# Meeting an Arginine and Its Greasy Neighbors: A Binder for a Probable Chorismate Pyruvate-Lyase

One charged residue stands out at this site: an arginine on a strand whose next three residues, alanine, leucine and phenylalanine, are all non-polar. A binder has to answer the charge and cover the grease around it. The target is a probable chorismate pyruvate-lyase from Betaproteobacteria, and the binder is a 64-residue minibinder.

Target sequence: MRNLNRKAGAPDAGGWQARLDPAMGGYRPWLAETGSLTARIQRACPREAPFAVRLLNQGHGRPCADEYPVLPLRAARLVQVREVLLQSGSRPVVFAHTVALERGRRLLERAGGRSLGGLLFSDPLVLAGPHHYRCLNARDRLYRHALPWCGDTAPRRLWARRALFQRGRGLLLVTEVFLPAILDLNQP

Starting binder sequence: MIRFESVFELLNFLIRRLGFSRSDALEAERKYRKYKKKGPESAFFAIFLFVLEVQERRRRRRRR

Folding the sequences together gives this model.
């Protein structure tokens, strides 16, 4: 039995954590997925609302504030940014935000209108770091960008996970924001 | 895809599967320790950047 007061130590800068959190609730099975999240969502979609990917934007952009501490020393430079929705039919269940450095733009181009996560998972030459998690709030740019896709639900918090990926000369930081509709998919 | 949960796993992979020399692997560990103070994600990113540097050096030595 752990002493709850031991959490009073200094929190990590940026608020991204390595451990799963009981506060994740029904999101936890999704956040904890170590296999292909894309495949898991696909299997959970009902037949009348099949899995779909919706490309929102792709091009030059600036990293989010909490991405700069992770990225290389040239944090102020423009990077390639890709944002998509993973959907069940027309219902968004994940908002994905990818930052690409070096030759990672080519991986974004290869994905086209498909799931980048699926592409990365199936590629034996991709190296991935561990997932880190954050409970996003209105101060986070990704919360604000994801909120329009939450339907009529107005959540004060959104759970996100992110991981670093490398494929050849490409470096990617992929962040996935889990939307309330994902809780309606067929999952325990 | 291969996911690493620790720097130890990653360093072993660099040596055994990517053929990094012991000195390159030790430099990768040094970069990890340097960047670990900024957070574990930054440390992994620093190692991934170093992997790119080593692979580029290998390409130059082979002459295109």
């Amino acid at each position: 039995m752990r002493n709850l007061n031991r959490k009073a130590g200094a929190p990590d800068a940026g608020g991204w954590q390595a451990r799963l959190d009981p506060a994740m609730g029904g999101y936890r099975p999704w956040l904890a997925e170590t296999g292909s999240l894309t495949a898991r969502i696909q299997r959970a979609c009902p037949r009348e609302a099949p899995f779909a990917v919706r490309l929102l934007n792709q091009g030059h952009g600036r990293p989010c504030a909490d991405e700069y501490p992770v990225l290389p020393l040239r944090a102020a430079r423009l990077v390639q940014v890709r944002e998509v929705l993973l959907q069940s039919g027309s219902r968004p269940v994940v908002f994905a935000h990818t930052v690409a450095l070096e030759r990672g733009r080519r991986l974004l181009e290869r994905a086209g209108g498909r799931s980048l996560g699926g592409l990365l998972f199936s590629d034996p030459l991709v190296l991935a770091g561990p997932h880190h998690y954050r409970c996003l709030n209105a101060r986070d740019r990704l919360y604000r960008h994801a909120l329009p896709w939450c339907g009529d639900t107005a959540p004060r918090r959104l759970w996100a996970r992110r991981a670093l990926f490398q494929r050849g000369r490409g470096l990617l930081l992929v962040t996935e924001v889990f939307l309330p509709a994902i809780l309606d998919l067929n999952q325990p | 895809m291969i996911r690493f949960e620790s720097v130890f796993e990653l360093l072993n992979f660099l040596i055994r599967r990517l053929g990094f020399s012991r000195s390159d692997a030790l430099e990768a560990e040094r970069k990890y320790r340097k960047y670990k103070k900024k957070g574990p994600e930054s440390a992994f990113f620093a190692i991934f950047l170093f992997v790119l540097e080593v692979q580029e050096r290998r390409r130059r030595r082979r002459r295109r």

The arginine is the target's R162. In the starting design, the binder's E41 forms a salt bridge with it. Nearby on the same binder helix, F45 and F48 lie against non-polar target residues, while the binder's first four residues run along the target's F121 to G129 stretch, largely through backbone hydrogen bonds.

Every structure and every outcome here is computed by a prediction model; none is a laboratory measurement.

## P40V

Problem: Position 40 is on the binder's helix 3, next to E41. Does P40V cost us anything in predicted binding to the target?

Solution: No, it is predicted to gain binding, so V40 joins the current lead. Both the old proline and the new valine touch the target's H132, so the contacts don't explain the gain. One possible reason is that valine, unlike proline, leaves a backbone NH free, which suits a helix better.

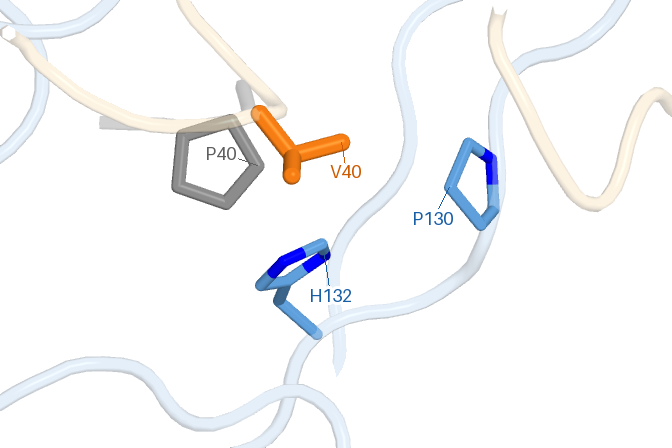
P40V, with the old side chain in gray, the new one in orange, and the target's P130 and H132 in blue. Here and below, any dashes link polar atoms that lie close in one sampled model; the discussion ignores those that don't recur across predictions.

## E41D

Problem: This substitution keeps the acid that faces R162 but shortens it by one carbon. Will the target be bound less tightly, by prediction, after E41D?

Solution: Yes, far less tightly, and E41 stays. D41 still reaches the target's V70 and H132 and keeps the salt bridge with R162. It also gains a hydrogen bond to H132 and a backbone hydrogen bond to the target's D12, as does V40. What looks unfavorable is that D41's negative charge now lies close to D12's, and that repulsion may be part of the cost.

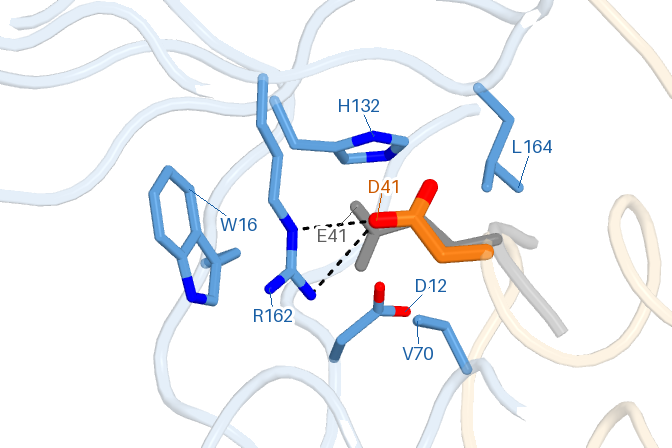
E41D, shown with the target's D12, W16, V70, H132, R162 and L164.

## I2H and S42Q

Problem: I2 is in the binder's leading loop, and S42 is on helix 3. Is predicted binding gained or reduced with I2H and S42Q together?

Solution: Reduced, by a wide margin, so the current lead stands. H2 keeps the backbone pairing with the target's V126 and A128, and its side chain adds a hydrogen bond to the backbone of P124. Q42 gives up S42's hydrogen bond to the backbone of P69 and makes only faint contact with G9, A10 and P11. The whole binder also shifts: E41 loses R162 and V70, and V40 loses H132. The lost salt bridge is a likely contributor, but the pair can't be split into separate effects.

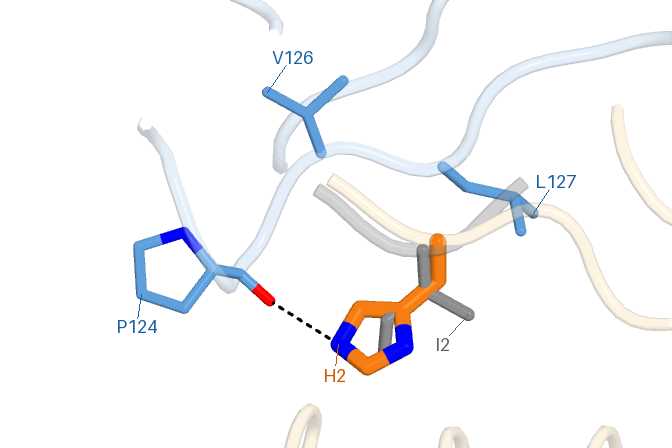
I2H, shown with the target's P124, V126 and L127.

## F45M

Problem: F45 is on helix 3, against the target's L71, P72, L101, L164 and L171. Would you be able to tell me whether F45M damages the predicted interface between this binder and the target?

Solution: No, it likely benefits binding, and M45 enters the current lead. The surprise is that M45 touches only P72 and L164, fewer residues than F45 did. The contacts therefore don't account for the gain. Methionine is still non-polar, though, so it remains at home among these residues.

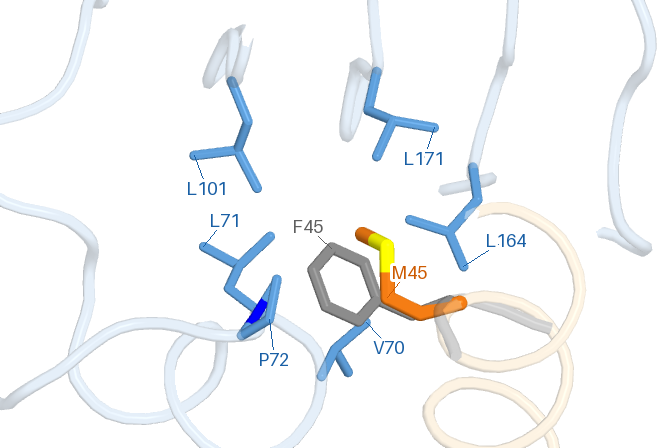
F45M, shown with the target's V70, L71, P72, L101, L164 and L171.

## F48Q

Problem: F48, one helical turn on from position 44, meets the target's L127, A128, L164, F165, Q166 and L171. Does F48Q cost us anything in predicted binding?

Solution: Yes, much of the binding is predicted to be lost, and F48 stays. Q48 keeps L164 and the backbone hydrogen bond to Q166, but its side chain no longer meets L127, A128, F165 or L171. Contacts made by V40, F44 and M45 thin out too. The likely reason is that a polar amide is a poor replacement for a large aromatic ring on a mostly non-polar surface.

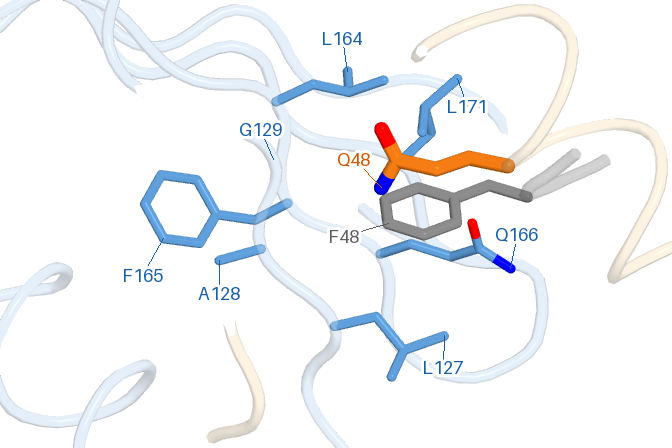
F48Q, shown with the target's L127, A128, G129, L164, F165, Q166 and L171.

## I2W and F13L

Problem: I2W enlarges a loop residue, while F13L trims an aromatic on helix 1. Will the target be bound less tightly, by prediction, with both in place?

Solution: Yes, less tightly, so neither is kept. W2 holds the backbone pairing with V126 and A128 and adds a side-chain hydrogen bond to the backbone of P124. L13, smaller than phenylalanine, has almost no contact left with the target's L127. That loss may matter, but the two substitutions are not tested apart.

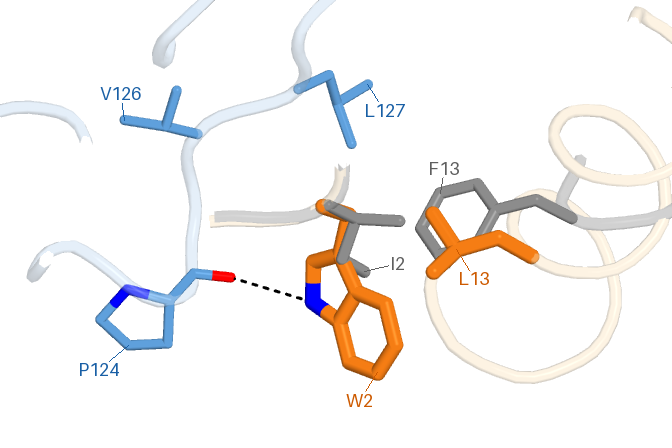
I2W and F13L, shown with the target's P124, V126 and L127.

## E41H and F48Q

Problem: This candidate replaces the acid facing R162 and also puts glutamine at position 48. Is predicted binding gained or reduced with E41H and F48Q?

Solution: Reduced, and heavily; the current lead is unchanged. H41 keeps H132 but loses V70 and the salt bridge with R162. Q48 again holds L164 and Q166 while giving up the other non-polar contacts. The binder shifts, and F4 loses its backbone pairing with A128. F48Q alone is already predicted to be very costly, so what E41H adds can't be told.

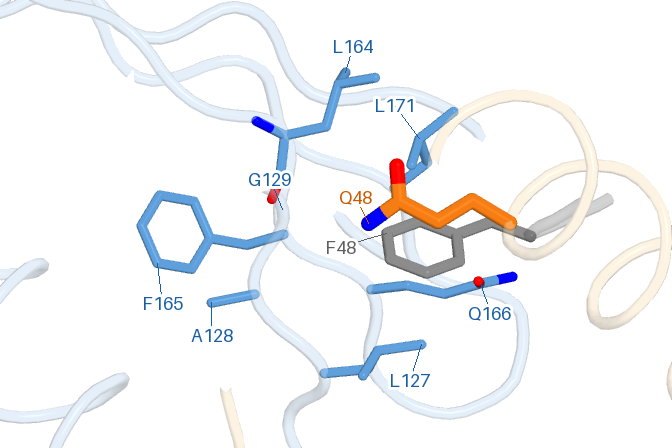
F48Q from this paired candidate, shown with the target's L127, A128, G129, L164, F165, Q166 and L171.

## L49R and L52S

Problem: Two leucines on helix 3 become polar here. L49 meets the target's P72 and L171; L52 meets Q166, R169 and L171. Would you be able to tell me whether L49R and L52S damage the predicted interface?

Solution: No, they likely benefit binding, and both enter the current lead. R49 still lies against P72 and L171. S52 trades its non-polar contacts for hydrogen bonds to Q166 and to the backbone of G168, and the binder's Q55 now bonds to Q166 as well. Polar partners for a polar patch may explain the gain, though credit can't be divided between the two.

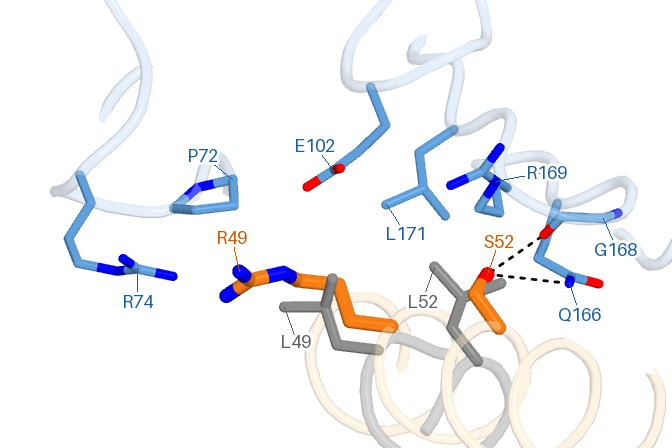
L52S and L49R, shown with the target's P72, R74, E102, Q166, G168, R169 and L171.

## R49E

Problem: This substitution reverses the charge at position 49. Does R49E cost us anything in predicted binding?

Solution: No clear cost; binding is predicted to hold, and with no gain, R49 stays. E49 drops P72 but keeps L171 and forms a salt bridge with the target's R74. The new charge pair may offset the lost contact.

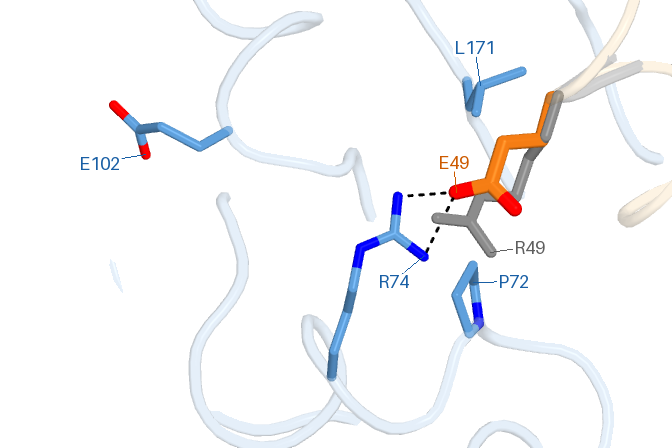
R49E, shown with the target's P72, R74, E102 and L171.

## S42R

Problem: S42 makes a hydrogen bond to the backbone of the target's P69. Will the target be bound less tightly, by prediction, after S42R?

Solution: No, about equally tightly, and the current lead keeps S42. R42 loses that hydrogen bond and rests against V70 instead. One modest contact seems to stand in for another.

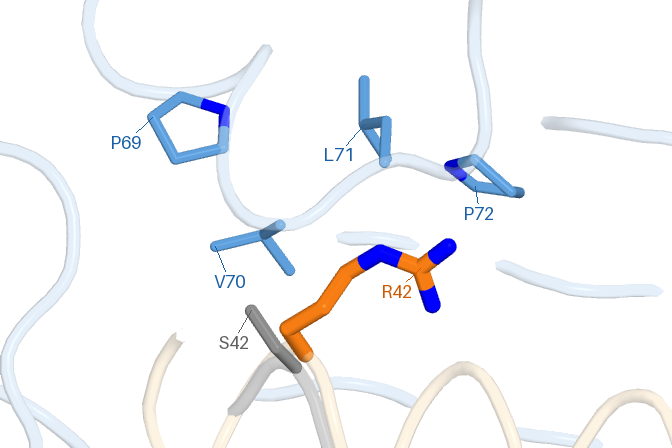
S42R, shown with the target's P69, V70, L71 and P72.

## F4M and G39K

Problem: F4 sits in the leading loop, against the target's L127. G39, just before helix 3, has no steady target contact. Is predicted binding gained or reduced with F4M and G39K?

Solution: Reduced, so both are set aside. M4 keeps the backbone pairing with A128 but loses L127. K39 brings a positive charge near the target's R162, which likely repels it. Either change could be responsible, or both.

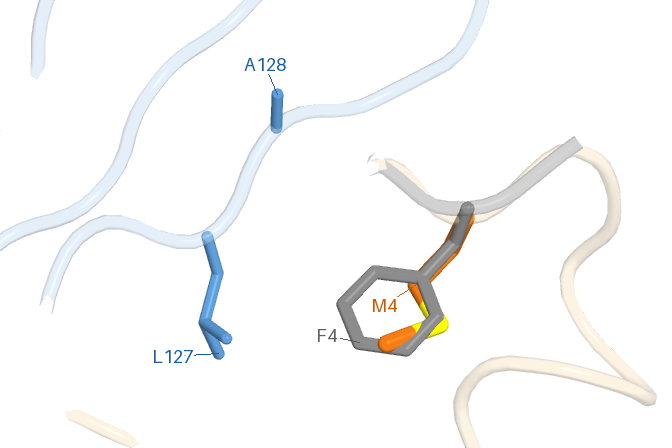
F4M, shown with the target's L127 and A128.

## M1L and F4I

Problem: M1 touches the target's L120, F121, V126, A128 and F165. Would you be able to tell me whether M1L and F4I damage the predicted interface?

Solution: Yes, binding likely suffers, and the current lead keeps M1 and F4. L1 retains every contact M1 had, including the backbone pairing with F121 and D123. I4 keeps its pairing with A128 but loses L127. The lost aromatic contact is the more visible suspect, but the pair leaves this unproven.

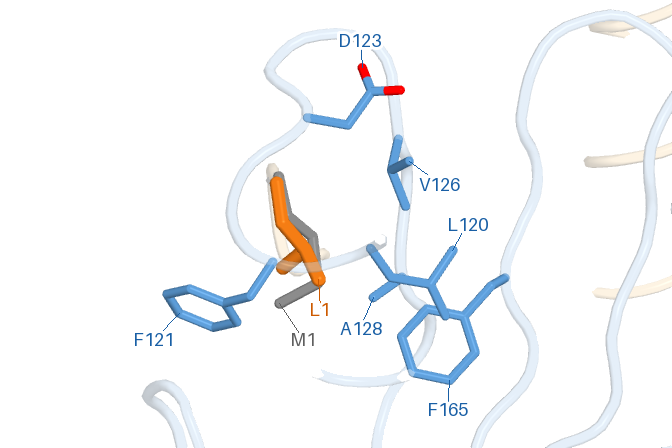
M1L, shown with the target's L120, F121, D123, V126, A128 and F165.

## R3E and F48I

Problem: R3 hydrogen-bonds to the backbone of the target's G129 and touches A128 and H131. Does combining R3E with F48I cost us anything in predicted binding?

Solution: Yes, a great deal is predicted to be lost, and neither is adopted. The model settles on no reliable placement for this candidate, so it has no new contacts to read. Isoleucine is non-polar but smaller than phenylalanine and not aromatic, and E3 reverses a charge. Either could contribute.

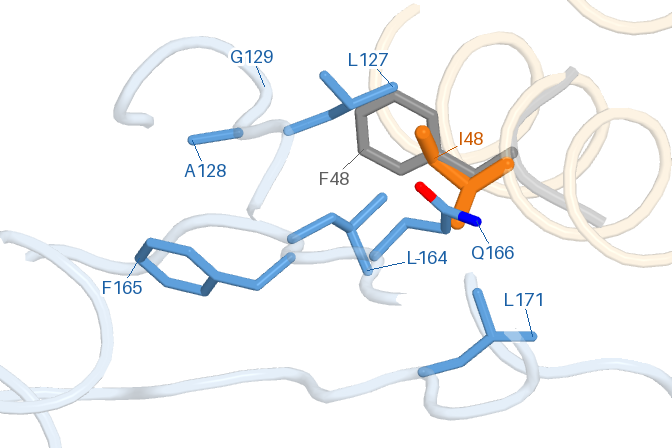
F48I, laid onto the earlier design's pose, with the target's L127, A128, G129, L164, F165, Q166 and L171.

## F44S

Problem: F44, on helix 3, lies against the target's G129 and P130. Will the target be bound less tightly, by prediction, after F44S?

Solution: Yes, far less tightly, and F44 stays. Here too the predicted placement is unreliable, so there are no new contacts to compare. Serine is small and polar, and probably can't replace the ring's broad non-polar surface.

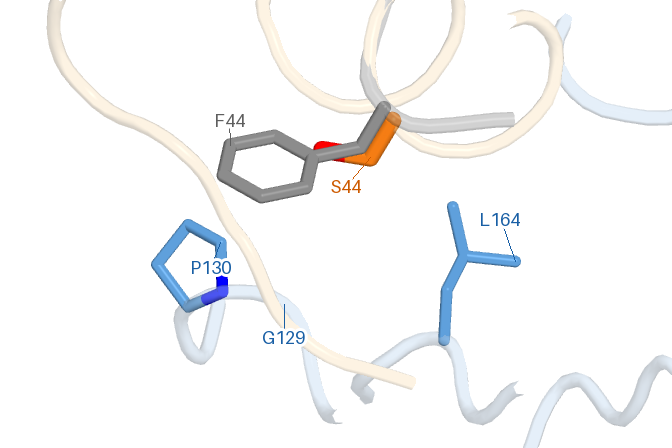
F44S, laid onto the earlier design's pose, with the target's G129, P130 and L164.

## R49H

Problem: Position 49 now receives a shorter, aromatic side chain. Is predicted binding gained or reduced with R49H?

Solution: Neither; it's about unchanged, and R49 remains. H49 keeps L171 but loses P72, and R3 loses H131 elsewhere. These small losses don't register in the predicted outcome.

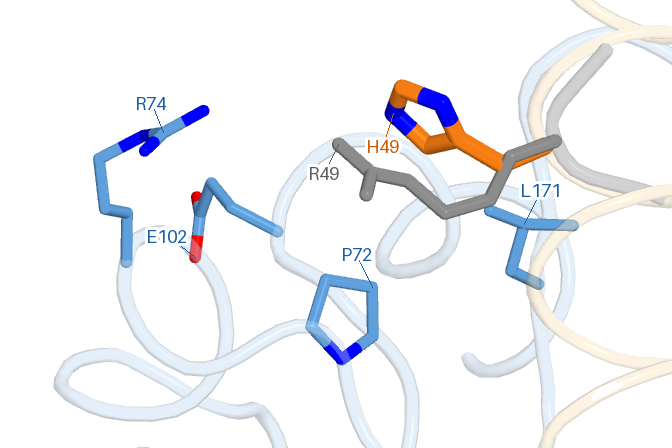
R49H, shown with the target's P72, R74, E102 and L171.

## The Best Design

The overall best carries P40V, F45M, L49R and L52S, and is predicted to bind far better than the starting design.

Final binder sequence: MIRFESVFELLNFLIRRLGFSRSDALEAERKYRKYKKKGVESAFMAIFRFVSEVQERRRRRRRR

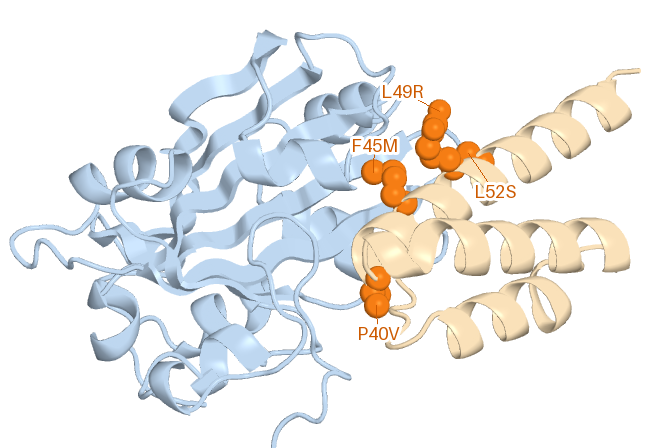
The whole final complex, target in pale blue and binder in pale orange, with the side chains that differ from the start as orange spheres.

## What This Target Wants From a Binder

The predictions favor large aromatics at binder positions 44 and 48. F44 covers G129 and P130, and F48 covers the non-polar ground from L127 to F165; serine at 44 and glutamine at 48 are each very costly alone. Phenylalanine at position 4 also looks useful for reaching L127, though both of its replacements arrive with a second substitution.

Opposite R162, they favor glutamate at position 41. Aspartate is much worse there despite keeping the salt bridge, so avoid bringing an acid close to D12. A positive charge near R162 is also suspect, on less certain evidence.

Position 45 needs a non-polar side chain but not an aromatic one, as methionine is preferred. Valine suits position 40. Near Q166 and G168, serine at 52 is favored in combination with arginine at 49, while position 49 itself tolerates arginine, glutamate or histidine. Position 42 accepts serine or arginine. Along the leading loop, keep the backbone pairing with F121, D123, V126 and A128, but don't expect it to make up for lost aromatic contacts.